# A helical minibinder for a fish RGS domain

The target is an RGS domain-containing protein from Neopterygii, or possibly one domain of it.

Target sequence: MCRELESLPITCLERAKELKALFRSFLQKPDLSISHSHKTDKIRLKMDEPLKWRQSFENLLSNQHGLCLFRAFLVSEFSEENIAFYLACEDYRITKPSSKLSAKAKKIYEEYVCSDAPREVNLDHETKAITKKNLERPSQSCFSLAQEKIYALMEKDCYPRFLKSITYLEISRQVKAG

Starting binder, 63 residues: NELIEMKINELPLLKKLFLRAMKSKKLSKSEKKEYKKEYFKVAREHIKNLVKLIKEELKKKKQ

The predicted pose of the binder on its target:
Amino acid sequence: MCRELESLPITCLERAKELKALFRSFLQKPDLSISHSHKTDKIRLKMDEPLKWRQSFENLLSNQHGLCLFRAFLVSEFSEENIAFYLACEDYRITKPSSKLSAKAKKIYEEYVCSDAPREVNLDHETKAITKKNLERPSQSCFSLAQEKIYALMEKDCYPRFLKSITYLEISRQVKAG
Amino acid sequence: NELIEMKINELPLLKKLFLRAMKSKKLSKSEKKEYKKEYFKVAREHIKNLVKLIKEELKKKKQ
Repeated sequence: MCRELESLPITCLERAKELKALFRSFLQKPDLSISHSHKTDKIRLKMDEPLKWRQSFENLLSNQHGLCLFRAFLVSEFSEENIAFYLACEDYRITKPSSKLSAKAKKIYEEYVCSDAPREVNLDHETKAITKKNLERPSQSCFSLAQEKIYALMEKDCYPRFLKSITYLEISRQVKAG
Repeated sequence: NELIEMKINELPLLKKLFLRAMKSKKLSKSEKKEYKKEYFKVAREHIKNLVKLIKEELKKKKQ
């Protein structure tokens, strides 16, 4: 059932203790493993997928598991806004029918782009201005410039850090079959 | 697969709780430092579990 996160007491000391307890409860999640299919691991101890993630940022973002780990890495470094914005823009770009574009564009702009946005991404002033102007007549390319800039920012900064992270090293570590 | 998705979605919740604590004027500097330590510890361990689940899924796909 739903967590009671929103019902936490507001008093300073009690809130701090309950937040600590909630942080701990996330760690105490059980070792639920799908390893009950043990008999199937004879050949892949040199899995190609993590190696392909290293070959290009596009390979990382286009792979379900690579994207998952990249997102998790960015949350741990307080920079997942960029990947969240990128993915929202991908969803926006393929949105049909066109009648939904205006509402989606407004939501994306207010969440990520405007100067008081709760998850503001790091865009230069000119790119923000162009994006704001595009909202007057939203098309499927409304965020294309902003998205491209954020992709480049992640590829230059976050992606190399991910490849050096414990996250990537752990998934890329080969395991010998018994 | 649903387990992996559930696990990834827990991290934004953890971050939300952490940021809420950091914005609090009622928490001391020492308490905020303690929550920062706990946040990174929890996040790191959660990511290790996620890696384990993904490794198991990748082994399954290679059969």

The site is largely helical. It includes a nonpolar stretch at target Leu19, Phe23 and Phe26, a region around Val75 and Phe78 beside acidic Glu80 and Glu81, and a patch at His65, Leu69 and Ile171. The binder spans these with two helices and serves as the first lead. All structures and changes in binding described here are computed, not measured.

## 1. Leu17Ile, Leu19Asp, Glu38Ala

Here Leu17Ile, Leu19Asp and Glu38Ala together lower predicted binding. In the current lead, binder Leu17 rests on target Leu19 and Leu22, binder Leu19 meets target Phe78, and Glu38 only grazes the surface. The mutant cannot be placed reliably. Aspartate may be unwelcome near an aromatic ring with acidic neighbours, but its effect is not isolated.

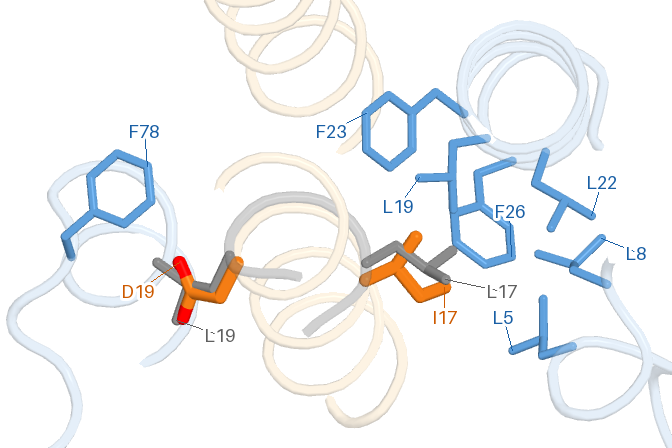
Leu17Ile and Leu19Asp near target Leu19, Leu22 and Phe78, with old side chains gray, new ones orange and target residues blue. These views use one predicted model apiece and draw its polar contacts as dashes; some don't hold up in repeat predictions, and the text doesn't count them.

## 2. Val51Pro, Glu56Ile, Glu57Tyr

The predicted affinity class for Val51Pro, Glu56Ile and Glu57Tyr is compromised. Val51 normally lies against target Glu170 and Ile171, and Glu57 against His65, while Glu56 has no lasting partner. No dependable pose emerges. Proline lacks an amide hydrogen and plausibly distorts the second helix.

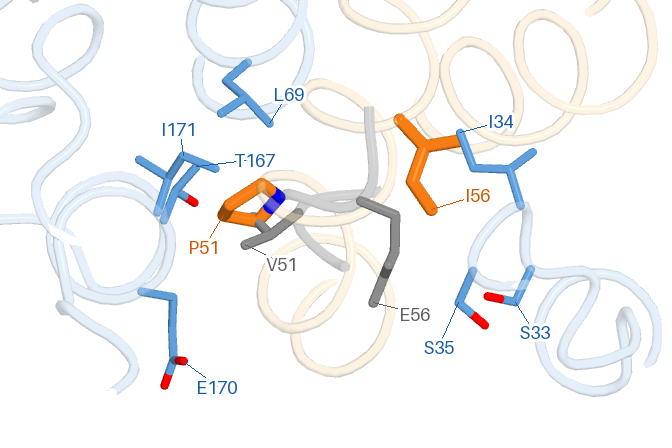
Val51Pro and Glu56Ile, shown with target Ile34, Thr167, Glu170 and Ile171.

## 3. Leu17Glu, Ile54Glu, Gln63Arg

With Leu17Glu, Ile54Glu and Gln63Arg in place, predicted binding is weaker than for the current lead. Gln63 makes no steady contact, but Leu17 covers target leucines and Ile54 sits on target His65, Leu69 and Ile171. The mutant's pose is uncertain. Burying carboxylates at these largely nonpolar spots is probably costly.

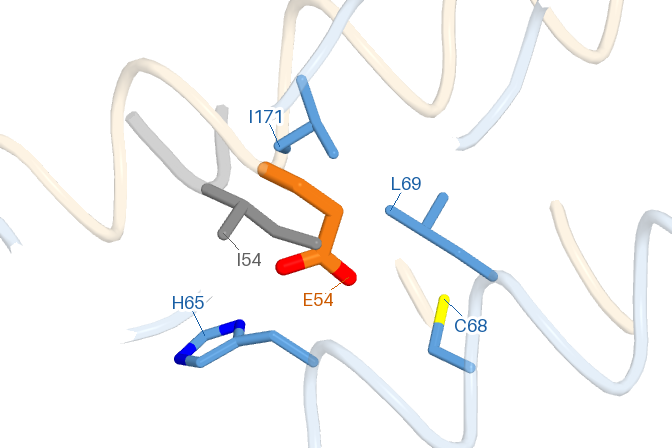
Ile54Glu beside target His65, Cys68, Leu69 and Ile171.

## 4. Tyr35Leu, Ile54Val, Lys62Ala

Here Tyr35Leu, Ile54Val and Lys62Ala raise predicted binding. Leu35 retains tyrosine's contacts with target Leu19 and Phe23 and adds Ala16 and Lys20, suggesting that the smaller side chain nestles better. Val54 keeps isoleucine's partners, and Ala62 stays peripheral. Binder Phe18 gains target Phe23, although Tyr39 loses its hydrogen bond to the target Val75 backbone. All three substitutions enter the new lead.

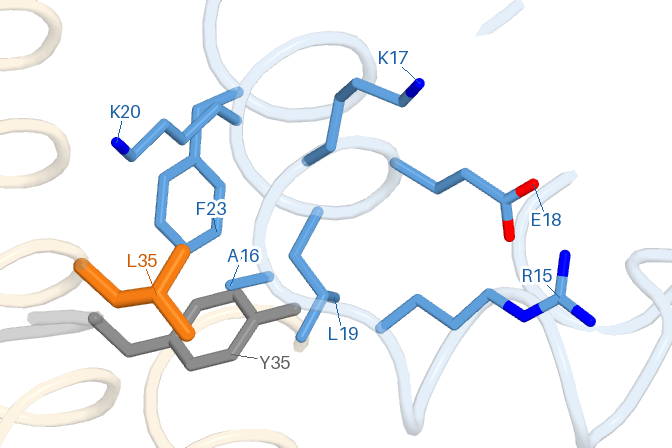
Tyr35Leu among target Ala16, Leu19, Lys20 and Phe23.

## 5. Glu10Leu, Lys55Gln, Leu58Phe

For Glu10Leu, Lys55Gln and Leu58Phe, the predicted affinity class is compromised. In the current lead, Glu10 touches target Phe26, Lys55 hydrogen-bonds to the backbone of target Glu170, and Leu58 meets target Glu49 and His65. Glutamine may be too short, or phenylalanine too rigid, but without a trustworthy pose the cause stays open.

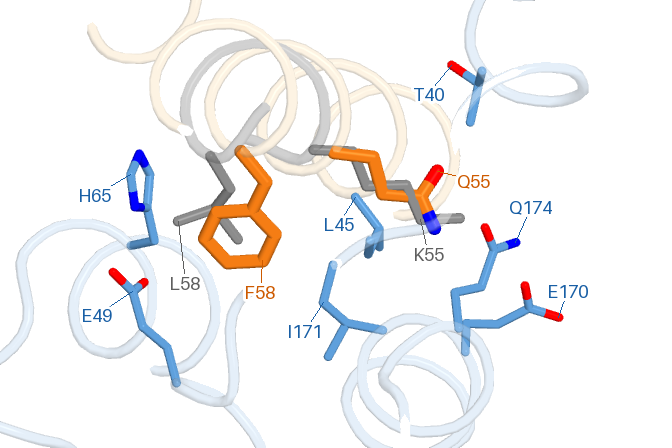
Leu58Phe and Lys55Gln near target Glu49, His65, Glu170 and Ile171.

## 6. Lys52Leu, Leu53Met, Glu57Ser

With Lys52Leu, Leu53Met and Glu57Ser in place, predicted binding is about the same as for the current lead. Position 52 remains without a partner, Met53 loosens the contact with target Ile34, and Ser57 adds a hydrogen bond to target His65. These small changes may offset one another. The lead is unchanged.

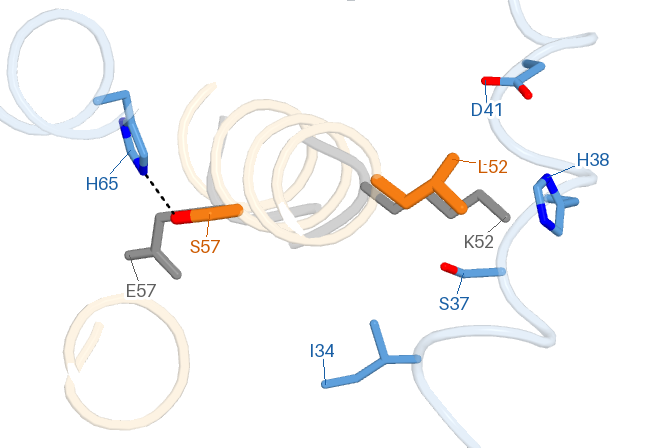
Glu57Ser and Lys52Leu, shown with target Ile34, His38 and His65.

## 7. Phe18Glu

Here Phe18Glu sharply lowers predicted binding. Phe18 bridges target Phe23 and Phe78, and without it no reliable pose is found. A carboxylate offers little surface to aromatic rings and resists leaving water, so this lone substitution points to Phe18 as a hydrophobic anchor.

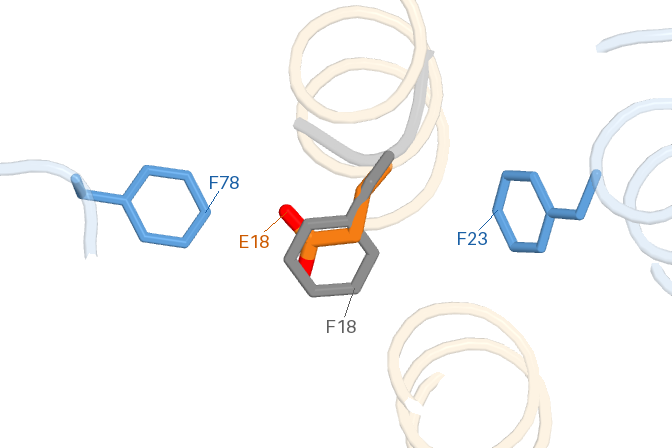
Phe18Glu with target Phe23 and Phe78.

## 8. Leu27Trp

The predicted affinity class for Leu27Trp is compromised. Leu27, in the loop between the binder's helices, lies on target Glu14, Arg15 and Ala16. Tryptophan meets target Leu19 instead, and neighbouring Lys26 loses target Glu14. The indole seems too bulky for leucine's place.

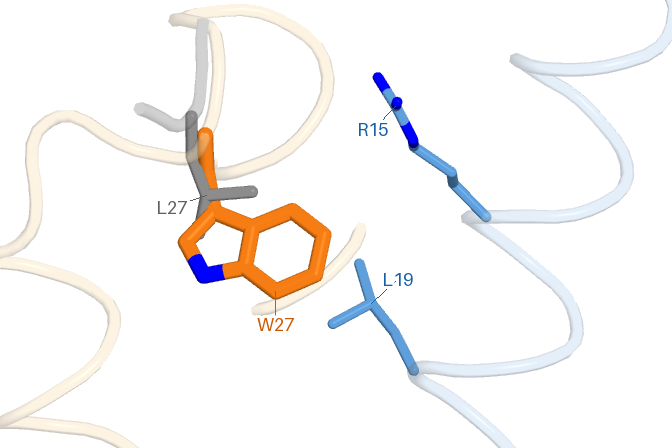
Leu27Trp near target Arg15 and Leu19.

## 9. Pro12Ile, Leu19Arg, Leu58Met

With Pro12Ile, Leu19Arg and Leu58Met in place, predicted binding is stronger than for the current lead. Ile12 touches target Val75, as proline does. Arg19 keeps target Phe78 and adds a salt bridge to Glu81. Met58 extends beyond target Glu49 and His65 to Met47, Pro50, Trp53 and Ile171, presumably helped by its flexible, unbranched chain. Their separate contributions are unknown, and all three are carried forward.

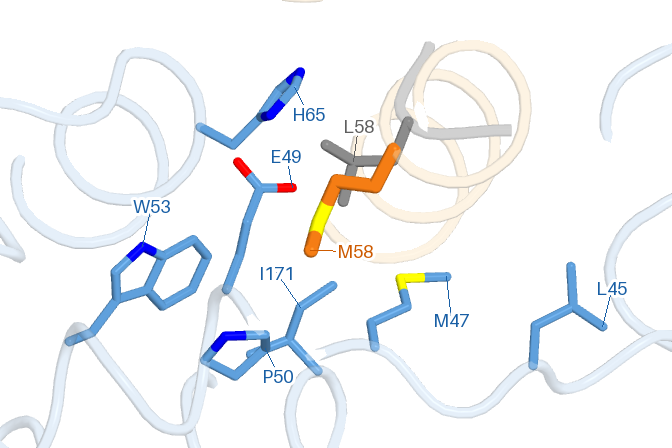
Leu58Met among target Met47, Glu49, Pro50, Trp53, His65 and Ile171.

## 10. Lys15Tyr

Here Lys15Tyr greatly raises predicted binding. Lysine lies along target Val75 and Phe78 and forms a salt bridge with Glu80. Tyrosine gives up that ion pair but packs against these residues and Glu81, hydrogen-bonding to Glu81 and the Phe78 backbone. A ring with a polar tip apparently suits this boundary between nonpolar and acidic surface. The mutant becomes the lead.

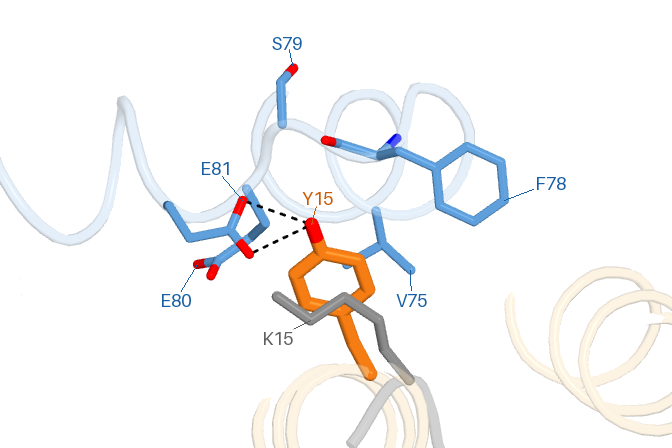
Lys15Tyr beside target Val75, Phe78, Glu80 and Glu81.

## 11. Arg19Lys, Lys52Ala, Lys59Arg

For Arg19Lys, Lys52Ala and Lys59Arg, the predicted affinity class is unaltered. Lys19 preserves the salt bridge to target Glu81 but lacks the hydrogen bond that Arg19 now makes to the Phe78 backbone, suggesting that charge matters more. Position 52 stays free, and position 59 trades target Leu45 for Thr40. The current lead is retained.

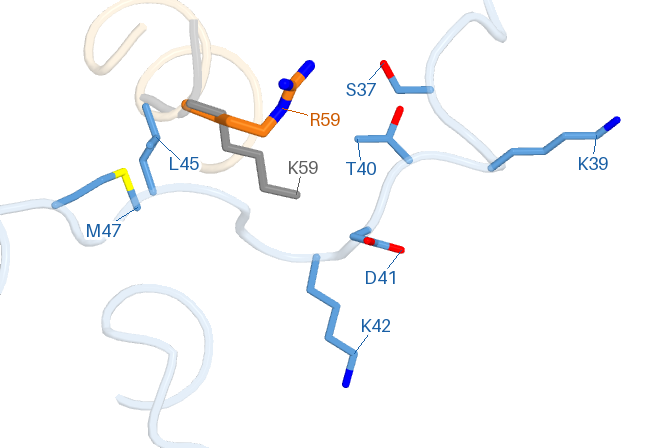
Lys59Arg near target Thr40 and Leu45.

## 12. Arg19Leu, Glu34Tyr, Leu53Phe

With Arg19Leu, Glu34Tyr and Leu53Phe in place, predicted binding is weaker than for the current lead. Salt bridges from Arg19 to target Glu81 and from Glu34 to target Lys20 disappear. None of the new side chains makes steady contact, and the binder shifts. The lost charge pairing is a likely cause.

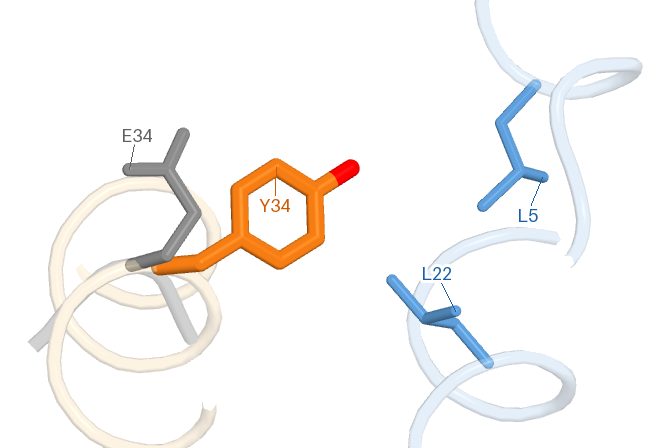
Glu34Tyr, shown with target Leu5 and Leu22.

## 13. Phe18Trp, Lys52Gln, Lys61His

Here Phe18Trp, Lys52Gln and Lys61His keep predicted binding steady. Trp18 still spans target Phe23 and Phe78, consistent with a site that accepts either aromatic side chain. Gln52 has no partner, and His61 drops lysine's contact with target His65. None is carried forward.

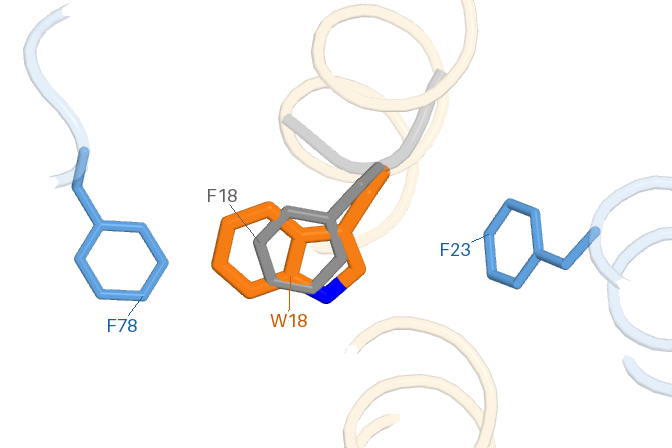
Phe18Trp with target Phe23 and Phe78.

## 14. Ile12Ala, Arg19Met, Leu35Ile

The predicted affinity class for Ile12Ala, Arg19Met and Leu35Ile is severely compromised. Ala12 loses isoleucine's present partners, target Arg71 and Glu80. Met19 touches target Phe78 but cannot form the Glu81 salt bridge, and Ile35 misses target Lys20. Tyr15 also loses its hydrogen bonds, so it may depend on support from positions 12 and 19.

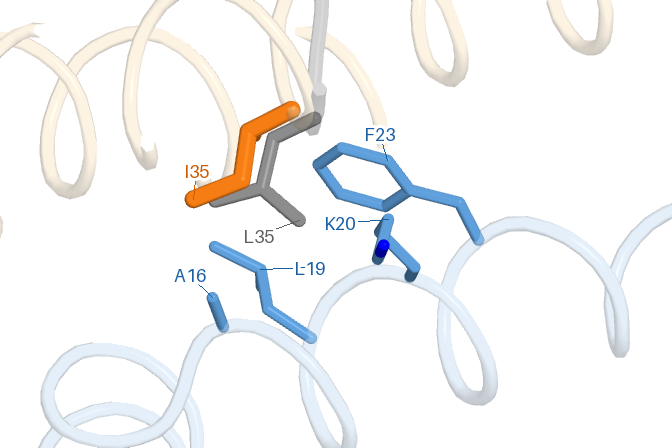
Leu35Ile among target Ala16, Leu19, Lys20 and Phe23.

## 15. His46Gln

With His46Gln in place, predicted binding is about the same as for the current lead. Both side chains merely brush target Phe26, as might be expected of a tolerant edge position. Tyr15 gains a hydrogen bond to the target Ser79 backbone without evident benefit, and the lead stands.

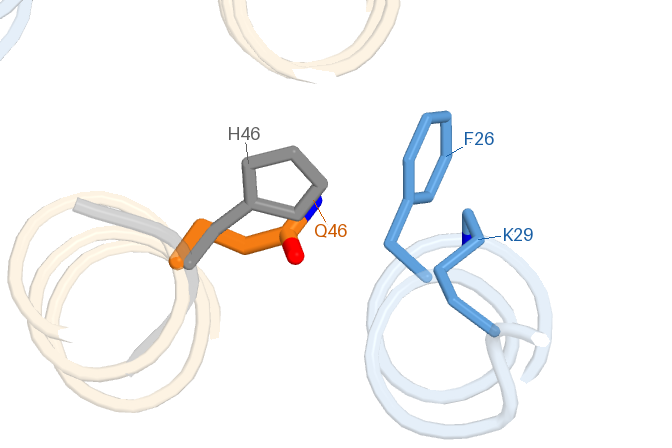
His46Gln near target Phe26 and Lys29.

## The final design and its site

The best design is mutant 10, carrying Pro12Ile, Lys15Tyr, Leu19Arg, Tyr35Leu, Ile54Val, Leu58Met and Lys62Ala. It is predicted to bind far better than the starting design, with a confidently modelled interface.

Final sequence: NELIEMKINELILLYKLFRRAMKSKKLSKSEKKELKKEYFKVAREHIKNLVKLVKEEMKKKAQ

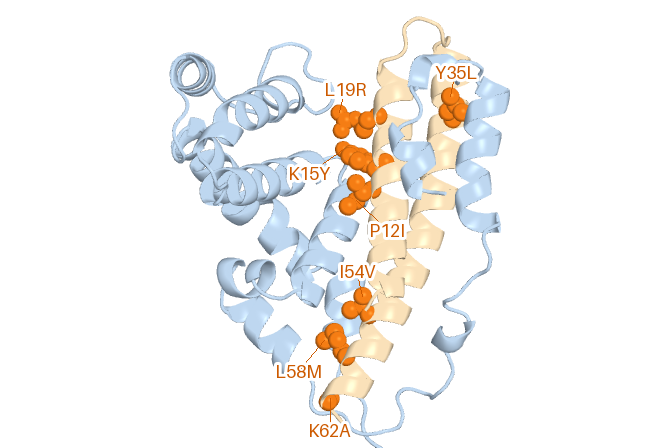
The final complex, with the target pale blue, the binder pale orange and side chains that differ from the start as orange spheres.

The predictions favor an aromatic residue at binder position 18, between target Phe23 and Phe78, and tyrosine at 15, packing and hydrogen-bonding around target Phe78 and Glu81. Single substitutions support both. Evidence from combined substitutions favors a positive charge at 19 facing target Glu81, isoleucine at 12, leucine at 35 against target Leu19 and Phe23, a compact nonpolar residue at 54, and methionine at 58 reaching toward target Trp53. Binder positions 46 and 52 appear permissive.

The predictions disfavor glutamate at binder position 18 and tryptophan at 27. Less certainly, they argue against acids at 17, 19 and 54, proline within the second helix, and removal of the charges that pair with target Glu81 and Lys20.